The target was a DUF7674 domain-containing protein from Gammaproteobacteria.

Target sequence: MISGKEALNEILTLFPQLSEEVEEDEGLLHLQIGTFSHLAQSFIDSGNSGEFSKVCSLFVKLFPSADSDLENALNVSFLEHLDFIDGKCNKSWAYEAMPREMRKAWDEMEEYNAKIHGPR

Starting minibinder sequence: SLREKLERKLRKLDWLRRQIERYPKELARLLKEGGYSKDDKQYLRAQKQYNIFKDMEREVLPRIKKALKKVEEEEEEQ

Predicted structure:
Amino acid sequence: MISGKEALNEILTLFPQLSEEVEEDEGLLHLQIGTFSHLAQSFIDSGNSGEFSKVCSLFVKLFPSADSDLENALNVSFLEHLDFIDGKCNKSWAYEAMPREMRKAWDEMEEYNAKIHGPR
Amino acid sequence: SLREKLERKLRKLDWLRRQIERYPKELARLLKEGGYSKDDKQYLRAQKQYNIFKDMEREVLPRIKKALKKVEEEEEEQ
């Protein structure tokens, strides 16, 4: 199982530019994972497919082995934050670029959220 | 800068409070209209998430108070 601390170490190794902000939020895993999601969204919004691919590869490594706290944060503070709408439609190049396992996790999170919070 | 750090914290508090606001309404709807019971696993998961966000707000507020004080001190020195 991968802990939130272990996951954050891997995130900061790959994206060291997040270090200051993640360290500011020590003890607040949901905010720290949210910082990672904001960076991922910036890659989606800018069409940076190379950097987004690195994000996806890390997610696929972390998510299947995540402990319950990390899994929850990856759902609520990472996957839920991703917006694939380009202002006109419901999908973007980034949604289609996600590995199958990641896209399935996103779709399942959306299904749960529709049950709990209603449709988007 | 210290002001940029404060602004980040304020945006995170705003996001957090939006989460805290939506959960009580949705939890009540699930019980009243959605056919869930308080023992349902999906209901309990959502209730736990609400409590997590409330605990986070309690932790974030003193951090914002400290950040604000640092900004005020820096601006007084200028």

All structures and binding outcomes here were predictions, with no experimental measurements behind them.

The first design was R22K/F53R/R63E. Binder R22 had contacted target E80 and H117, F53 had packed on target V76, and R63 had hydrogen-bonded to the backbone of target E24 and E26. In the model, the swaps seemed to leave affinity much lower. R53 took over the salt bridge to target E80, but E63 held nothing, its carboxylate probably ill suited to backbone carbonyls in an acidic region. The starting binder remained the parent sequence.

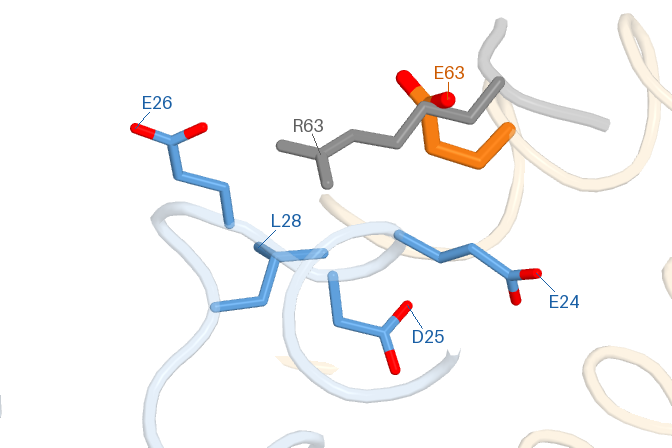
R63E near target E24, E26 and L28, with the old side chain gray, the new one orange and target residues blue. Here and below, any dashes link polar atoms that lie close in one sampled model; the discussion ignores those that don't recur across predictions.

In E4A/Y23H/R29L, binder E4 had lacked steady contacts, Y23 had packed on target H117, and R29 had hydrogen-bonded to the backbone of target K115 and I116. Predicted binding was reduced. H23 lost its partner, L29 only grazed target I116, and the binder's second helix lost contacts with target Y112, suggesting a weaker hold on the target's C-terminal end.

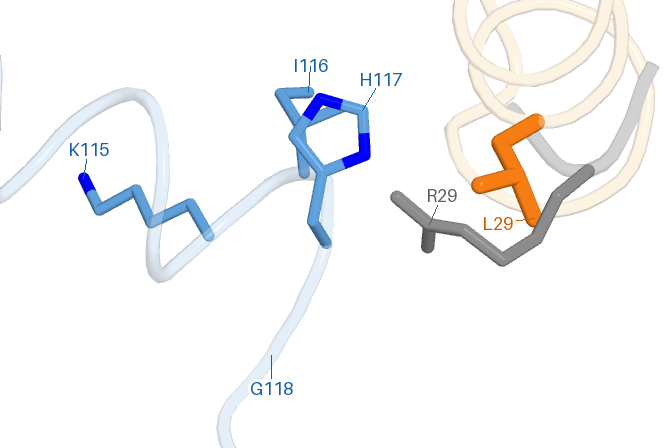
R29L near target K115, I116 and H117.

R22Q/Q42W/R63W changed binder R22 and R63 again, along with Q42, which had rested on target Y112. It yielded a far looser binder in the prediction. W42 still packed there, but Q22 made no steady contact and W63 merely brushed target E24. Bulk apparently could not replace the arginines' polar interactions.

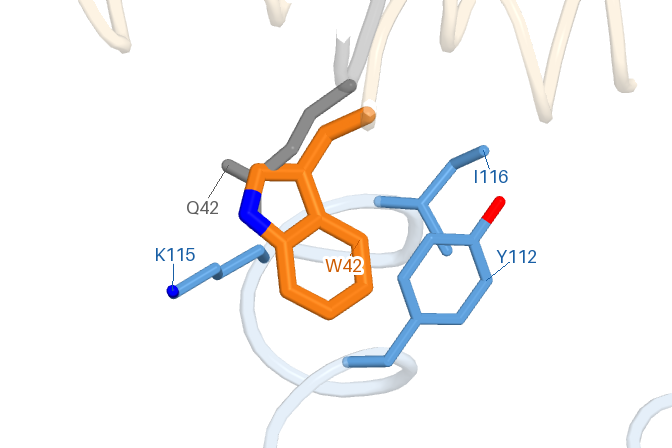
Q42W near target Y112, K115 and I116.

R29L/R45Q/Q49N combined the earlier leucine swap with changes to binder R45, which had packed on target Y112, and Q49, which had touched target N72 and V76. Computed affinity appeared higher, and this design became the parent sequence. L29 packed on target I116, N49 kept a hydrogen bond to target N72, and binder E26 and L30 engaged target Y112. Shortening residue 45 may have let that end settle differently, although no swap was isolated.

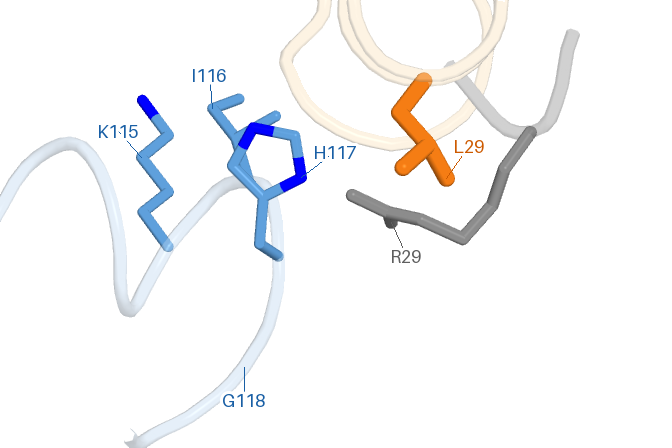
R29L beside target K115, I116 and H117.

In K9R/G34H/E59D, binder K9 had grazed target E24, loop residue G34 had grazed target K115 and I116, and E59 had packed on target L28. Predicted binding was essentially unchanged, and the parent sequence was kept. R9 packed on target E24 and H34 hydrogen-bonded to the target K115 backbone, but the shorter D59 hardly reached target L28. Gains and losses may have cancelled.

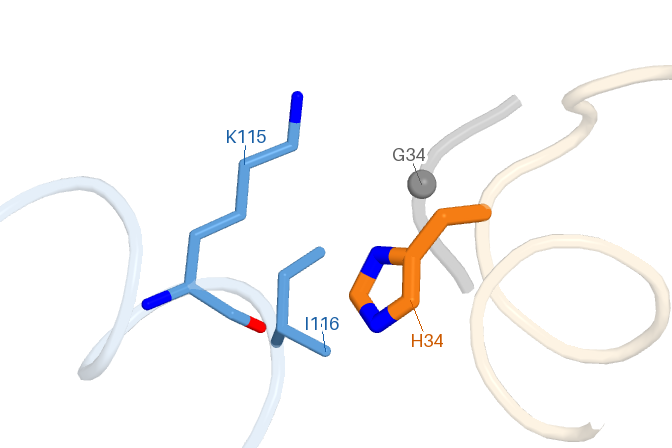
G34H near target K115 and I116.

R8T/W15Q/F53Q replaced binder R8, salt-bridged to target E21 and E24, and two aromatics: W15, on target L31 and H81, and F53, on target H30 and V76. The modelled binder was much looser. All three replacements made only glancing contact, and binder K12 and L16 lost their packing on target L31. Glutamine probably covered this largely nonpolar center poorly.

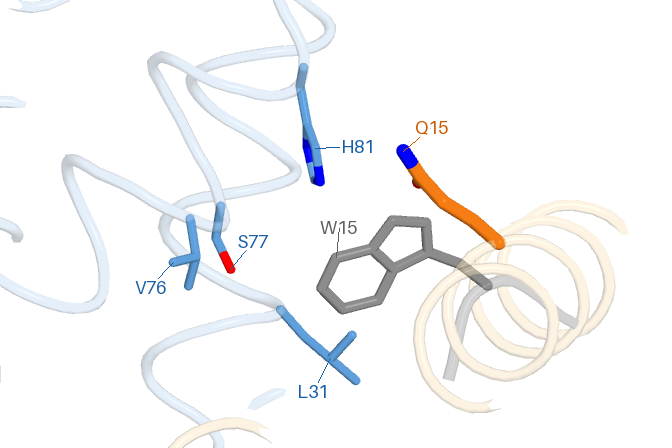
W15Q near target L31, V76 and H81.

K5V/W15F/R22F changed binder W15 and the salt bridges from K5 to target E20 and from R22 to target E80. Predicted affinity seemed to stay where it was, so the swaps were not kept. V5 packed on target E24, F15 on target L31 and H81, and F22 on target H117. A ring apparently sufficed at position 15, and the two salt bridges looked replaceable.

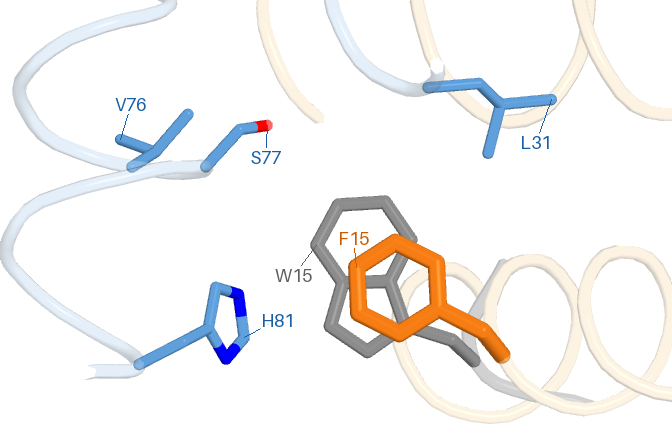
W15F near target L31, V76 and H81.

W15N/E26Q/K48R altered binder W15 together with E26, hydrogen-bonded to target Y112 and H117, and K48, paired with target D69. Computed binding was reduced. N15 and R48 had no steady partners, while Q26 only packed on target I116. Losing the ring was a likely cost, but even the two conservative swaps failed to preserve their polar contacts.

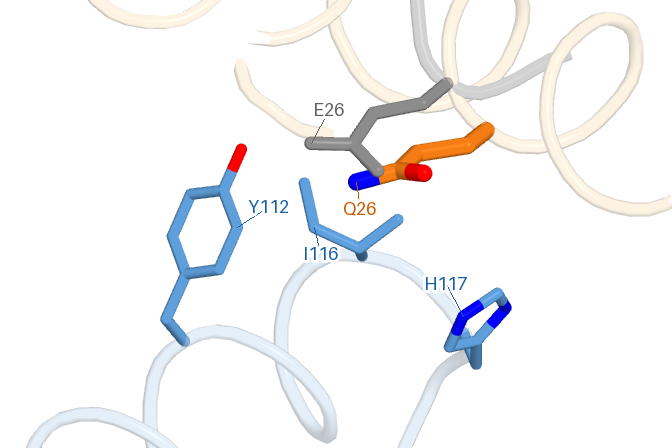
E26Q near target Y112, I116 and H117.

R8H/K12N/E26Y changed binder R8, E26 and K12, which had bridged target E21 and D25, hydrogen-bonded to target T35 and packed on target L31. The prediction was a looser binder. H8 and N12 both hydrogen-bonded to target D25, and Y26 packed on target I116 and H117 without hydrogen bonding. Neutral contacts seemed a poor exchange for salt bridges on the acidic target helix.

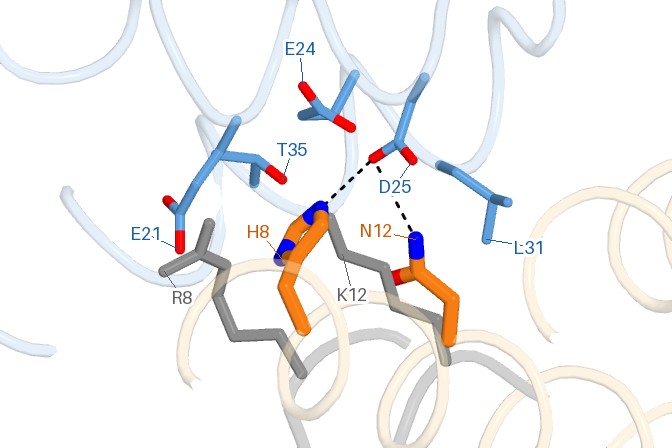
K12N and R8H near target E21, E24, D25 and L31.

In I52H/F53Y/R63N, binder I52 had lightly touched target H30 and N72, F53 had packed on target H30 and V76, and R63 had held the target backbone at E24 and E26. Modelled affinity appeared much lower. H52 barely met target H30, Y53 lost target V76, and N63 touched nothing steadily. Asparagine probably lacked arginine's reach, and the added hydroxyl may have displaced the ring.

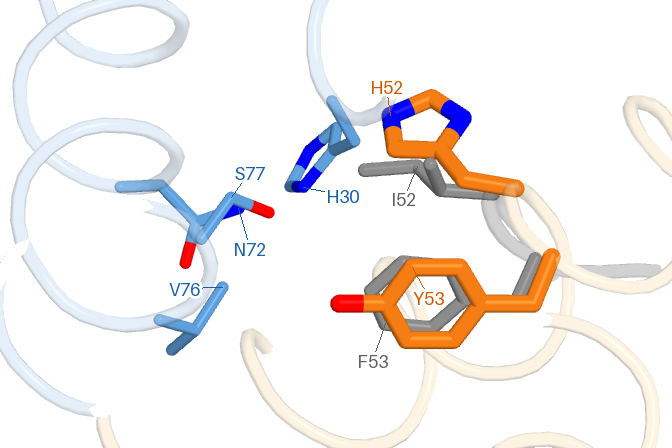
F53Y and I52H near target H30, N72 and V76.

K5N/K12L/W15R replaced binder K5 and K12, both paired with target acids, and W15, which had covered target L31 and H81. Predicted binding was sharply reduced. L12 retained packing on target L31 alone, N5 grazed target E24, and R15 found no partner. Positive charge evidently needed to sit opposite the acids and was no substitute for the ring.

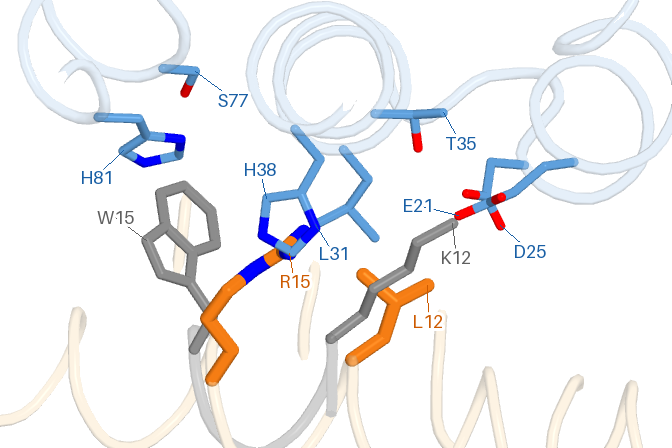
K12L and W15R near target E21, D25, L31 and H81.

R22H/G34H/M56E changed binder R22, paired with target E80, the lightly contacting G34, and M56, packed on target L28, H30 and L31. It yielded a tighter binder in the model and became the parent sequence. H22 packed on target H117, and H34 hydrogen-bonded to the backbone of target K115 and I116. E56 hydrogen-bonded to the backbone of target L29, H30 and L31. These residues begin a helix, where unpaired amide groups suit a carboxylate, so capping plausibly contributed, though the three swaps shared the credit.

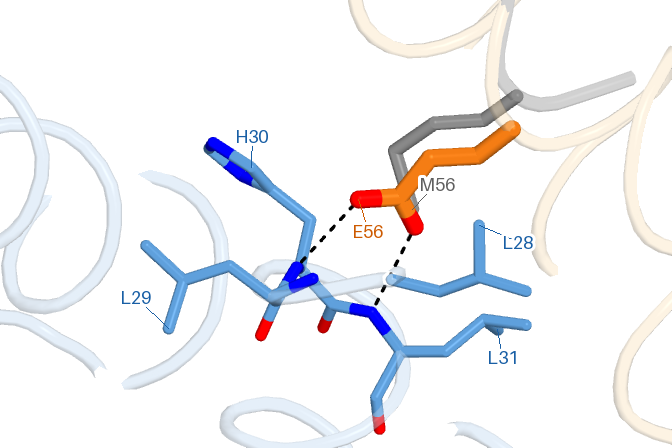
M56E near target L28, L29, H30 and L31.

K9A/L16S/I52V shortened binder K9, which had grazed target E24, L16, packed on target L31, and I52, packed on target H30. Predicted affinity seemed lower. A9 made no contact and V52 kept its packing, but S16 scarcely touched target L31, which binder W15 also left. Uncovering that leucine was the likeliest cost.

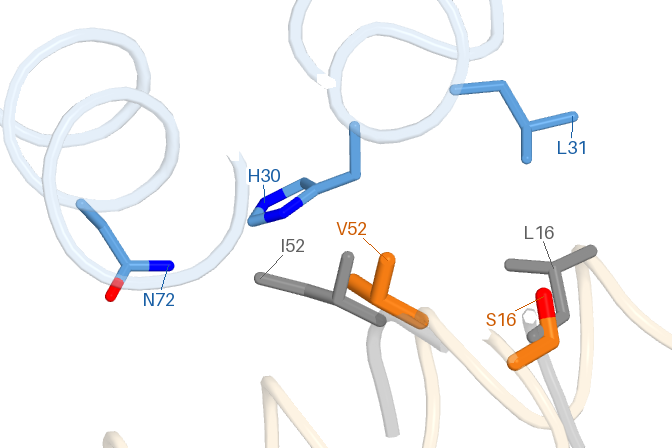
I52V and L16S near target H30, L31 and N72.

K12N/H34A/E56L removed binder K12's salt bridges and the hydrogen bonds that H34 and E56 had made to the target backbone. Computed binding was greatly reduced. The binder shifted position, with N12 on target H81, A34 on target K115 and L56 only brushing target L28. These polar anchors had probably helped fix its alignment.

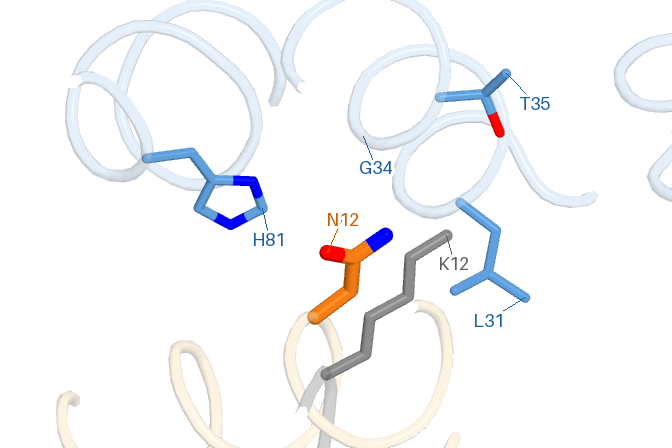
K12N near target L31, T35 and H81, with the old binder laid onto the new pose.

K9E/K12N/L30F changed binder K9, beside target E24, K12, paired with target E21 and D25, and L30, packed on target I116. The predicted binder was looser. E9 sat close to the like-charged target E24, N12 kept only packing on target L31, and F30 merely grazed target Y112. A less positive first helix presumably matched the acidic patch less well.

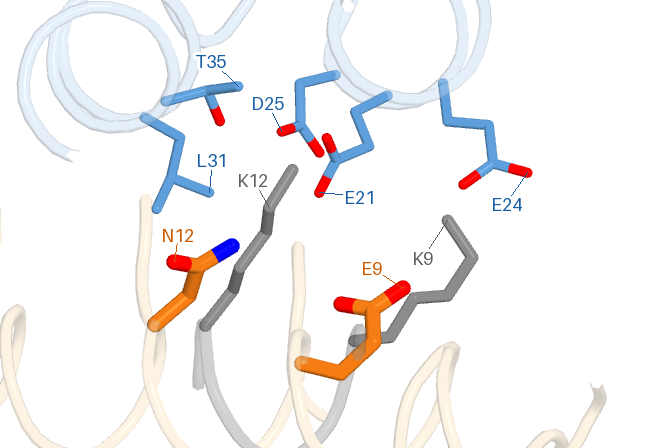
K12N and K9E near target E21, E24, D25 and L31.

In Q42D/K48E/E56P, binder Q42 had brushed target Y112, K48 had paired with target D69, and E56 had capped the target helix. Modelled affinity appeared far lower. D42 packed on target Y112, but E48 faced target D69 with a like charge and P56 lost the backbone bonds. Proline may also have strained the binder's second helix.

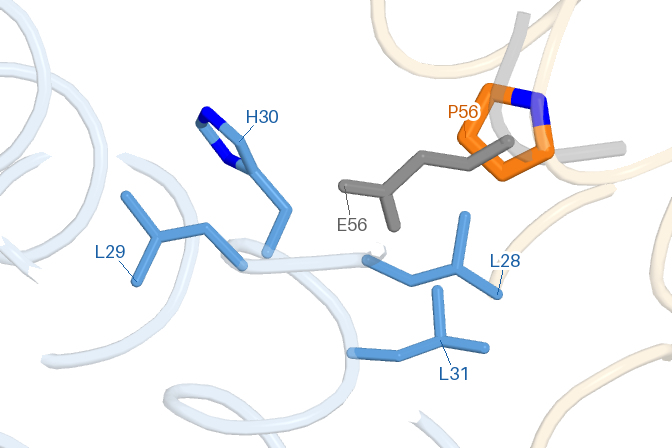
E56P near target L28, L29, H30 and L31.

K9Y/L16Y/E26D altered binder K9, near target E24, L16, on target L31, and E26, bonded to target Y112 and H117. Predicted binding was reduced. Both tyrosines packed on the old residues' partners, but the shorter D26 lost target Y112, and binder K12 lost its bonds to target E21 and T35. Those losses may have outweighed the added aromatic surface.

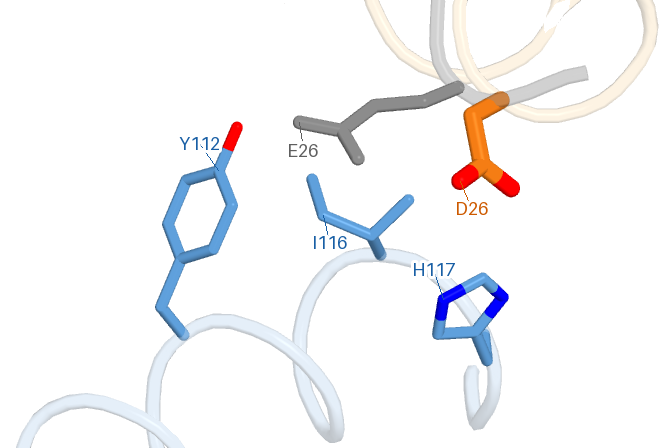
E26D near target Y112, I116 and H117.

R8T/Q19H/E56Y changed binder R8, paired with target E24, Q19, which had grazed target H81, and the capping E56. It gave a looser binder in the prediction. H19 hydrogen-bonded to the target V76 backbone, and Y56 kept backbone bonds to target L29 and H30 but not L31. T8 formed no salt bridge. Lost charge pairing and a less complete cap were both plausible causes.

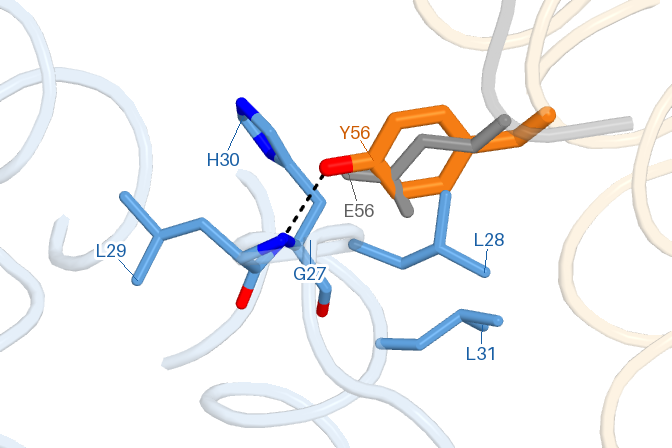
E56Y near target L28, L29, H30 and L31.

The best design overall was R22H/R29L/G34H/R45Q/Q49N/M56E, which had a confidently modelled interface and was predicted to bind more tightly than the starting binder.

Its sequence: SLREKLERKLRKLDWLRRQIEHYPKELALLLKEHGYSKDDKQYLQAQKNYNIFKDEEREVLPRIKKALKKVEEEEEEQ

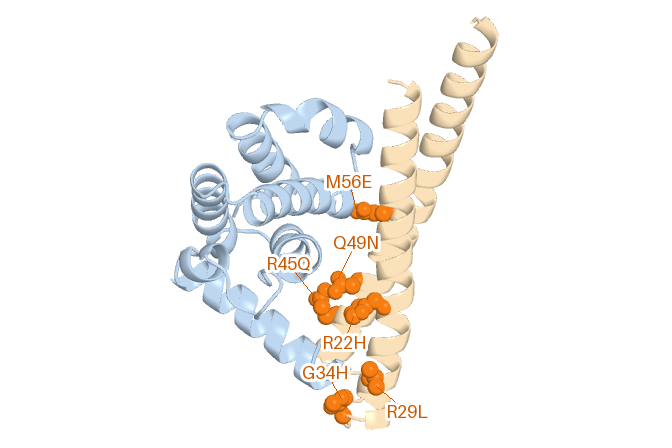
The whole final complex, with the target pale blue, the binder pale orange and side chains that differ from the start as orange spheres.

The predictions favored long, positively charged side chains at binder positions 8 and 12, facing target E21, E24 and D25, and lysine at 48, opposite target D69. At the center they favored tryptophan or phenylalanine at binder 15, leucine at 16 and phenylalanine at 53, covering target H30, L31, V76 and H81. Exposed target backbone was best served by glutamate at binder 56 and arginine at 63. Around target Y112, I116 and H117, the preferred binder residues were glutamate at 26, leucines at 29 and 30, and histidines at 22 and 34, while Q45 and N49 supplied amides for target N72.

The predictions disfavored acids at binder 9, 48 or 63, nonaromatic polar residues at 15, short or neutral replacements for K12, and proline or leucine at 56. Because every design combined several swaps, these preferences were inferred from recurring patterns and contacts, and none was shown for one residue alone.